# Editing a nanobody against a DUF2922 protein

The target is a DUF2922 domain-containing protein from Allisonella histaminiformans.

Target sequence: MAETKKLKMVFSTDANTHLNLTIPNPKEGLTLAGAREAATSMIPVLMTSKGAKAAALDRAVLVTTTEEELQ

Starting nanobody, numbered sequentially along the chain: QVKLEESGGGSVQAGGSLRLSCAASGHTDIILAMGWFRQVPGKEREGVARIQVLGRSTWYADSVRDRFTISQDNAKNTVYLQMNSLKLEDTAIYYCTLHYLRTSGPLRLYEVWGQGTQVTVSS

The predicted pose of the binder on its target:
């Protein structure tokens, strides 16, 4: 069984838009508190192509994909 | 240790062009952004241009939009700043910046700055 994980972080911007960041292979045991701490450090450097700046982390989602070969 | 190596600064007459380069070396897990700030002595640093590597988006300060272009090499560890139609007010020390994540431990953002390269525009 193959399993992969991605962390999807969704930020709101100062222009009422959203900015998504997907991080492959996050460390096992990542918590919401850890994700929020990292997000706080990222906000000053994230912006959209139109110059809207990230303002807050709206959600953090751990996406797990499992593949299983049929036998 | 992650390091930034800047090059390409110098002196040029107004209306001229220069191209800055910045190469990152060392281990990074995920590069989020590379970009350029500038500082006139006695004034605050201001952002000039940034490229967000994962999103492949660019940002420019209004004062340089349409004159400066940020770009990135195939390996995405080197960025360039093409500066065209240079003006006297573009004279400053230009600093390369790198923001990256390490994922082998706690998720954490790291920020690295270059030593700066002088750009001087004369009339």
């Amino acid at each position: 069984m193959a399993e992969t994980k991605k962390l999807k972080m969704v930020f709101s911007t100062d222009a009422n838009t959203h900015l998504n960041l997907t991080i492959p292979n996050p460390k096992e045991g990542l918590t919401l508190a850890g994700a929020r701490e990292a997000a706080t450090s990222m906000i000053p450097v994230l912006m959209t192509s139109k110059g809207a700046k990230a303002a807050a982390l709206d959600r953090a989602v751990l996406v797990t994909t499992t593949e299983e070969e049929l036998q | 240790q992650v390091k930034l190596e800047e090059s390409g600064g110098g002196s040029v007459q107004a209306g001229g062009s220069l191209r800055l380069s910045c190469a990152a070396s060392g281990h990074t897990d995920i590069i989020l952004a590379m970009g350029w700030f500038r500082q006139v002595p006695g004034k605050e640093r201001e952002g000039v241009a940034r490229i967000q590597v994962l999103g492949r988006s660019t940002w420019y300060a209004d004062s340089v939009r349409d004159r400066f272009t940020i770009s990135q090499d195939n390996a995405k560890n080197t960025v360039y700043l093409q500066m065209n139609s240079l003006k006297l007010e573009d004279t400053a020390i230009y600093y390369c910046t790198l923001h990256y994540l390490r994922t082998s431990g706690p998720l954490r953002l790291y920020e690295v700055w270059g030593q700066g390269t002088q750009v001087t525009v004369s009339s």

All structures and outcomes here are computed, so every statement about binding is a prediction and not a measurement.

## The three CDR loops

What happens with L107H, which replaces a CDR3 leucine resting against the target's Ile23, Ala38 and Met42? The variant ranks lower than its parent, the best design so far, and is set aside. It has no reliable pose, so its contacts cannot be read, but a polar ring probably suits this hydrophobic patch poorly.

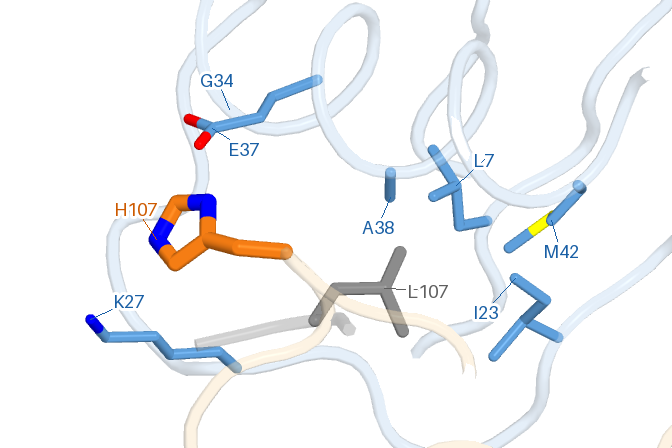
L107H near target Ile23, Ala38 and Met42, with the old side chain gray, the new one orange and target residues blue. Only one of the repeated predictions is pictured each time, with dashes for its possible hydrogen bonds; only those that persist from model to model count as bonds in the text.

How does R50L fare, given that Arg50 in CDR2 only grazes the target's Pro44, Val45 and Met47? It is less likely to bind, by the model, and Arg50 stays. Again the pose is uncertain. The arginine's reach or charge may matter more than its light contacts suggest.

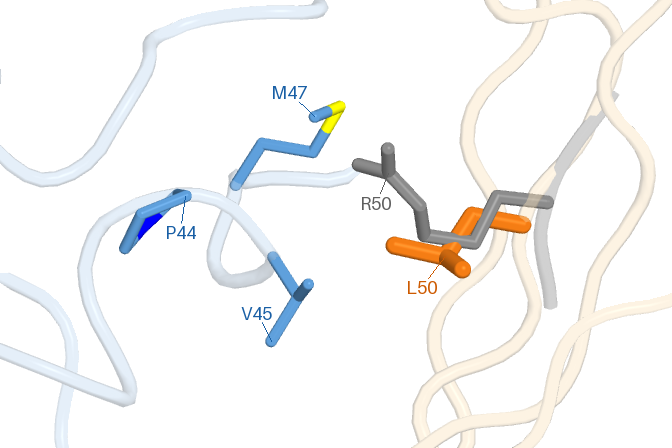
R50L beside target Pro44, Val45 and Met47.

What does I30M do in CDR1, where the isoleucine leans on the target's Ile23? The ranking hardly moves, so the parent is retained. Met30 touches both Leu21 and Ile23, and the binder's Thr103 also meets Ile23. Either hydrophobic side chain seems adequate here, and the extra contacts bring no clear benefit.

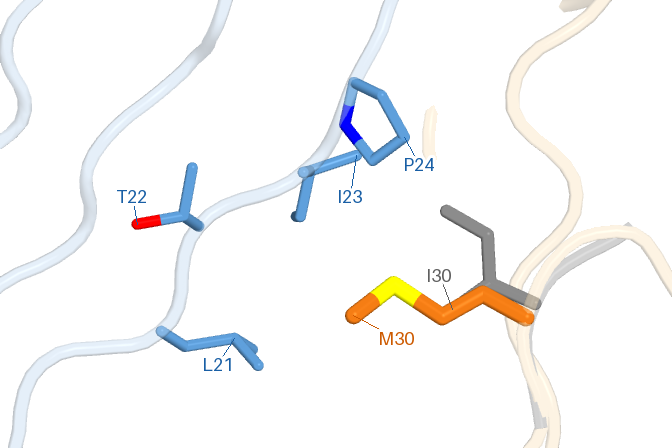
I30M with target Leu21, Thr22, Ile23 and Pro24.

And Q52V, which removes a CDR2 glutamine that lies against the target's Leu46 and hydrogen-bonds to the backbone of Met47? The modelled interface improves, and this variant becomes the parent. Val52 itself only brushes Val45, Leu46 and Met47, but the binder's Ile30 now meets Pro24, its Leu32 meets Met42, and its Arg50 settles against Val45. The smaller side chain may let the surrounding surfaces fit more closely, outweighing the lost hydrogen bond.

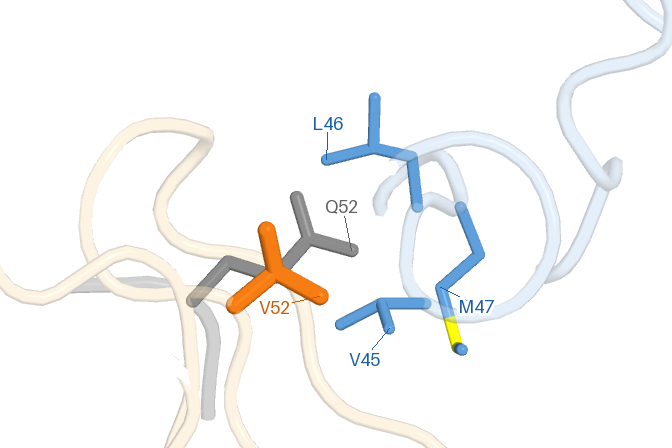
Q52V next to target Val45, Leu46 and Met47.

## Facing the target's helices

With Arg50 now lying against the target's Val45 and Met47, what comes of R50N? The variant ranks worse and is dropped. Asn50 keeps no stable contact with the target, probably because it is too short to span the gap.

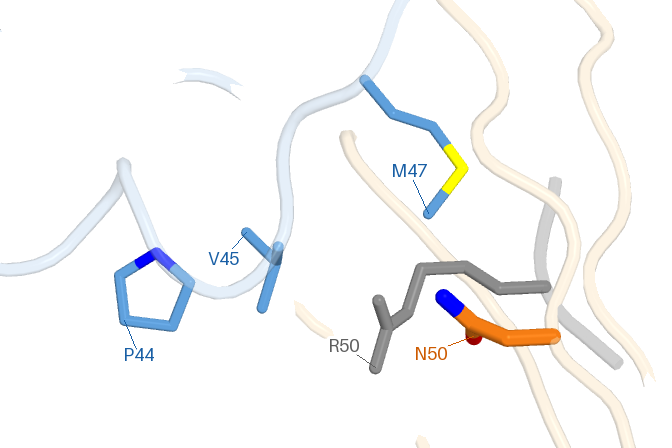
R50N near target Pro44, Val45 and Met47.

What about L107R, at the leucine that touches the target's Ile23 and Ala38 in this parent? This edit is expected to reduce affinity sharply, so Leu107 remains. No dependable pose emerges. Together with the histidine result, this suggests that the patch favors a nonpolar side chain, and that burying a charge there is especially costly.

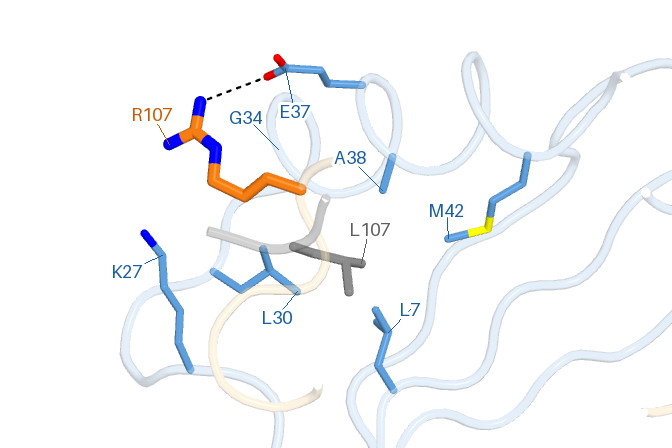
L107R among target Leu7, Lys27, Leu30, Glu37, Ala38 and Met42.

How does the aromatic edit R50Y compare with the arginine that contacts the target's Val45 and Met47? The modelled interface deteriorates badly, and the parent stands. Tyr50 makes only glancing contact with Val45. Size alone is evidently not enough, and a rigid, neutral ring seems a poor substitute for a flexible, charged chain.

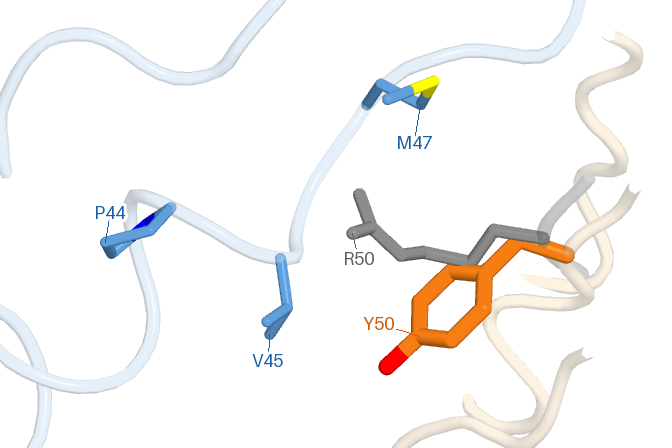
R50Y with target Pro44, Val45 and Met47.

## Along the target's strand and around Val45 and Met47

What follows when L54Q and G55Q are made together in CDR2, where Leu54 touches the target's Leu21 and Gly55 has no lasting contact? The variant ranks higher, and both edits are carried forward. Gln54 lies against Leu21 and Thr22 and hydrogen-bonds to the Thr22 backbone. Gln55 reaches Leu19 and Met47 and hydrogen-bonds to the Asn20 backbone. The binder's Ser57 also shifts its contact from Thr48 to Met47.

Glutamine plausibly suits this strand because its amide can pair with exposed backbone groups while its stem covers hydrophobic neighbors. Since the edits arrive together, neither can be credited alone.

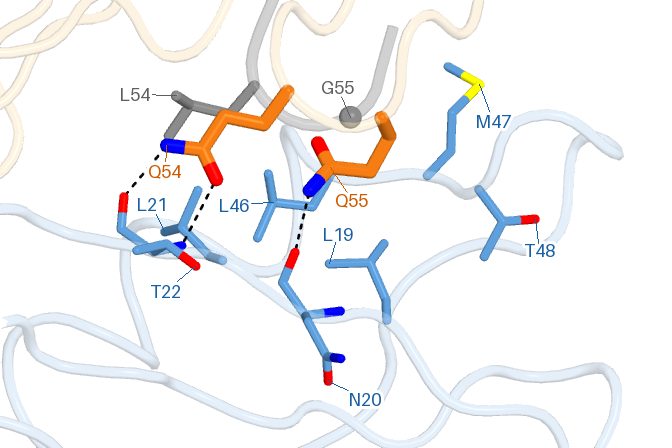
L54Q and G55Q with target Leu19, Asn20, Leu21, Thr22 and Met47.

What is the effect of H99W, at a CDR3 histidine that rests on the target's Val45? The edit is expected to enhance affinity and joins the parent. Trp99 has the same single partner, so no new contact explains the gain. Its larger, more hydrophobic ring may simply cover the valine better.

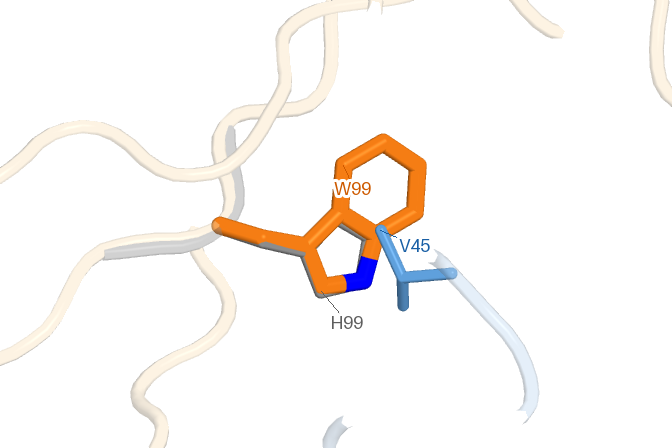
H99W against target Val45.

Suppose Q54E is combined with W99H, changing the glutamine that touches the target's Leu21 and bonds to Thr22, along with the tryptophan on Val45? The variant is much less likely to bind, by the model, and neither edit is kept. Glu54 only skims Asn20, Leu21 and Thr22, and the backbone hydrogen bond is gone. His99 still touches Val45, but the binder's Val52 loses Leu46 and its Gln55 loses Met47.

Undoing the tryptophan probably accounts for part of the drop. Glutamate may add to it, since a carboxylate cannot donate a hydrogen bond and is costly to bury, but this variant does not separate the two effects.

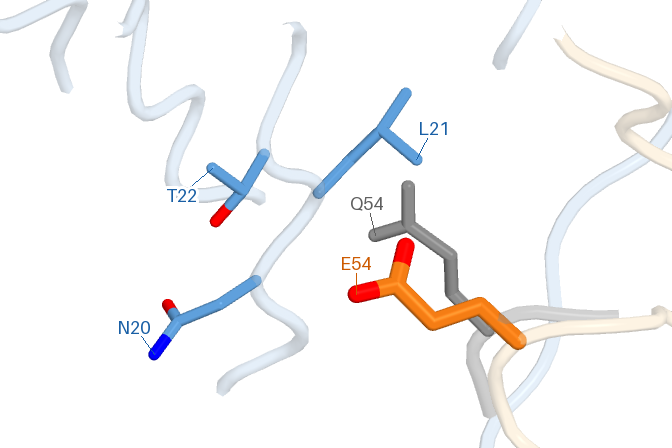
Q54E beside target Asn20, Leu21 and Thr22.

Where does S57A lead, given that this CDR2 serine touches the target's Met47 and Ser49 and hydrogen-bonds to the Met47 backbone? The variant ranks better and takes over as the parent. Ala57 sits against Met47 and Thr48, without the hydrogen bond. A small nonpolar group may fit more snugly here, and the serine's bond may not have repaid the cost of stripping water from its hydroxyl.

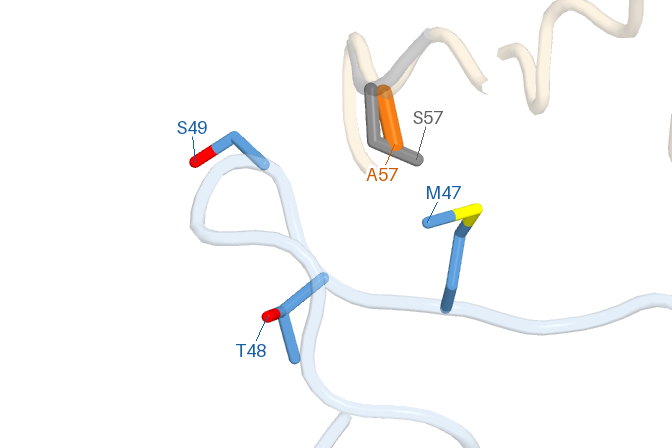
S57A with target Met47, Thr48 and Ser49.

What does Q54Y make of the site where Gln54 contacts the target's Leu21 and Thr22 and bonds to the Thr22 backbone? It ranks far lower, so the glutamine stays. Tyr54 touches Asn20, Leu21 and Thr22 and still forms a hydrogen bond to Thr22, though no longer to its backbone. The contacts alone do not explain so large a loss; the bulky ring may disturb how the loop sits on the strand.

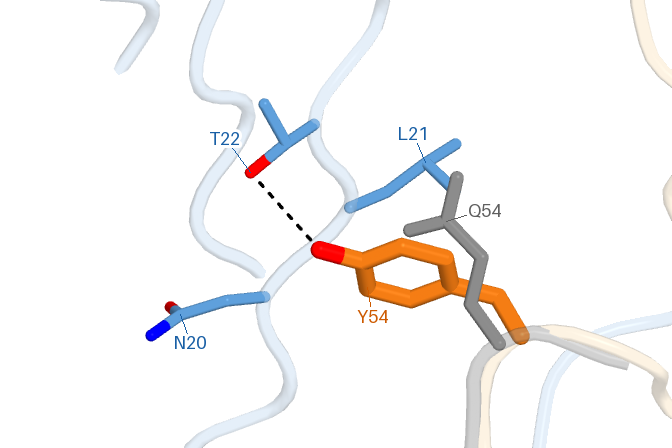
Q54Y alongside target Asn20, Leu21 and Thr22.

## CDR3 and the target loop around Lys27

What happens with G105R, where the CDR3 glycine is only in faint contact with the target's Lys27? The modelled interface is about as good as before, and the edit is not adopted. Arg105 is just as loosely engaged. The binder's Thr103 gains contact with Asn25 and a backbone-to-backbone hydrogen bond with Lys27, and its Pro106 meets Lys27, while its Val52 loses Met47. These changes may offset one another, or this loop may contribute little.

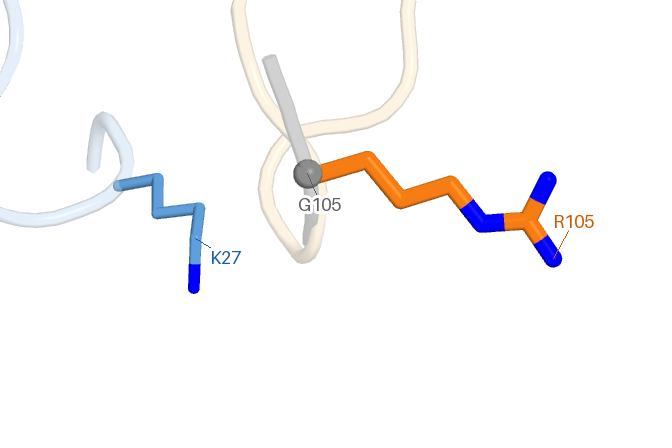
G105R near target Lys27.

And T103I, at a threonine that lightly brushes the target from Ile23 through Lys27? The variant ranks about level with the parent, which is kept. Ile103 rests on Asn25, but a hydrophobic side chain probably has little to gain against this polar loop residue.

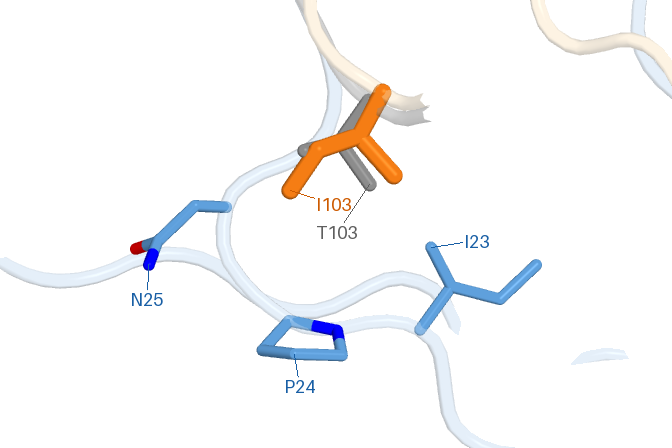
T103I with target Ile23, Pro24 and Asn25.

## The polar side chains of CDR2

How does Q55H turn out, when Gln55 touches the target's Leu19 and Met47 and hydrogen-bonds to the Asn20 backbone? It is expected to reduce affinity and is left behind. His55 preserves the Leu19 contact and the hydrogen bond but loses Met47. This suggests that the flexible glutamine is useful partly because it bridges the strand and the methionine.

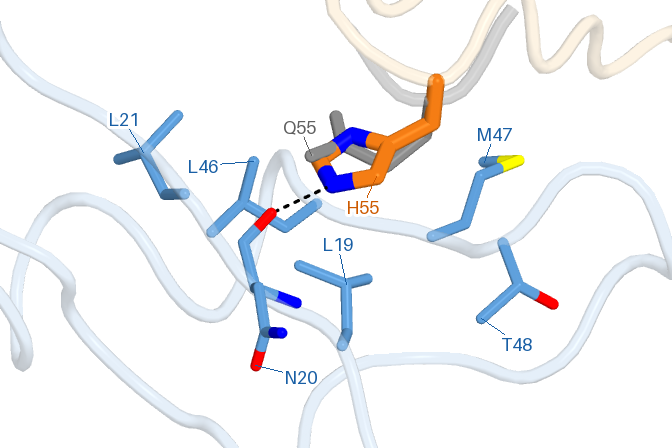
Q55H among target Leu19, Asn20, Leu21 and Met47.

What about R50K, now that Arg50 both lies against the target's Val45 and hydrogen-bonds to its backbone? The ranking is essentially unchanged, and the parent keeps its arginine. Lys50 retains the backbone hydrogen bond, though not the close packing. Set beside leucine, asparagine and tyrosine, this points to a long, positively charged hydrogen-bond donor as the feature that matters.

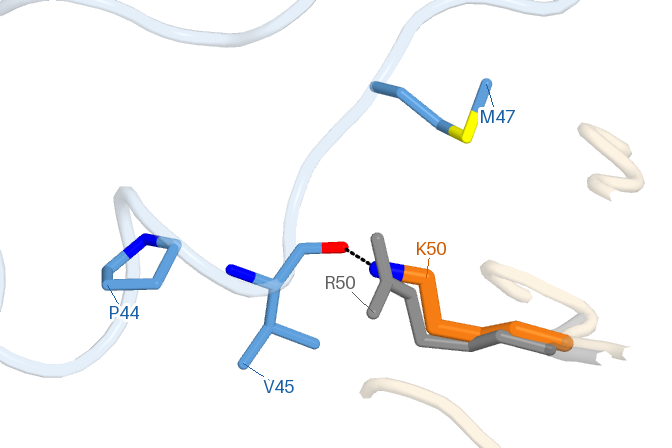
R50K next to target Pro44, Val45 and Met47.

## What this target wants from a binder

The best design carries Q52V, L54Q, G55Q, S57A and H99W. It ranks far higher than the starting nanobody, and its interface is predicted with confidence.

Its sequence is: QVKLEESGGGSVQAGGSLRLSCAASGHTDIILAMGWFRQVPGKEREGVARIVVQQRATWYADSVRDRFTISQDNAKNTVYLQMNSLKLEDTAIYYCTLWYLRTSGPLRLYEVWGQGTQVTVSS

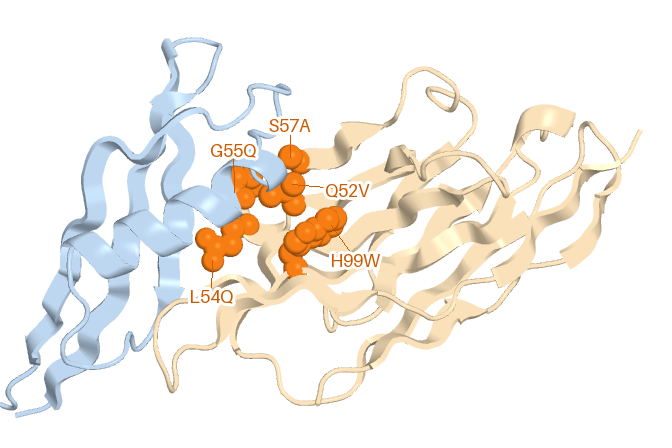
The whole final complex, with the target pale blue, the binder pale orange and side chains that differ from the start as orange spheres.

The predictions favor hydrophobic coverage of the target's strand and helices. The binder's Leu107 sits against Met9, Ile23, Ala38 and Met42, supported by Leu101 on Ile23 and Met42 and by Leu32 on Leu21, Met42, Val45 and Leu46. Tryptophan is preferred to histidine at binder position 99, over the target's Val45. Around the target's Met47, which the binder's Trp59 also touches, the model prefers small nonpolar residues at 52 and 57, even at the price of hydrogen bonds.

The favored polar side chains are long and flexible and reach the target's backbone: glutamines at binder positions 54 and 55 for Thr22 and Asn20, and arginine or lysine at 50 for Val45. Binder positions 30, 103 and 105 tolerate the edits tried without clear gain.

The predictions argue against histidine or arginine at 107, leucine, asparagine or tyrosine at 50, tyrosine at 54 and histidine at 55. Glutamate at 54 is also suspect, although it is only seen alongside another edit.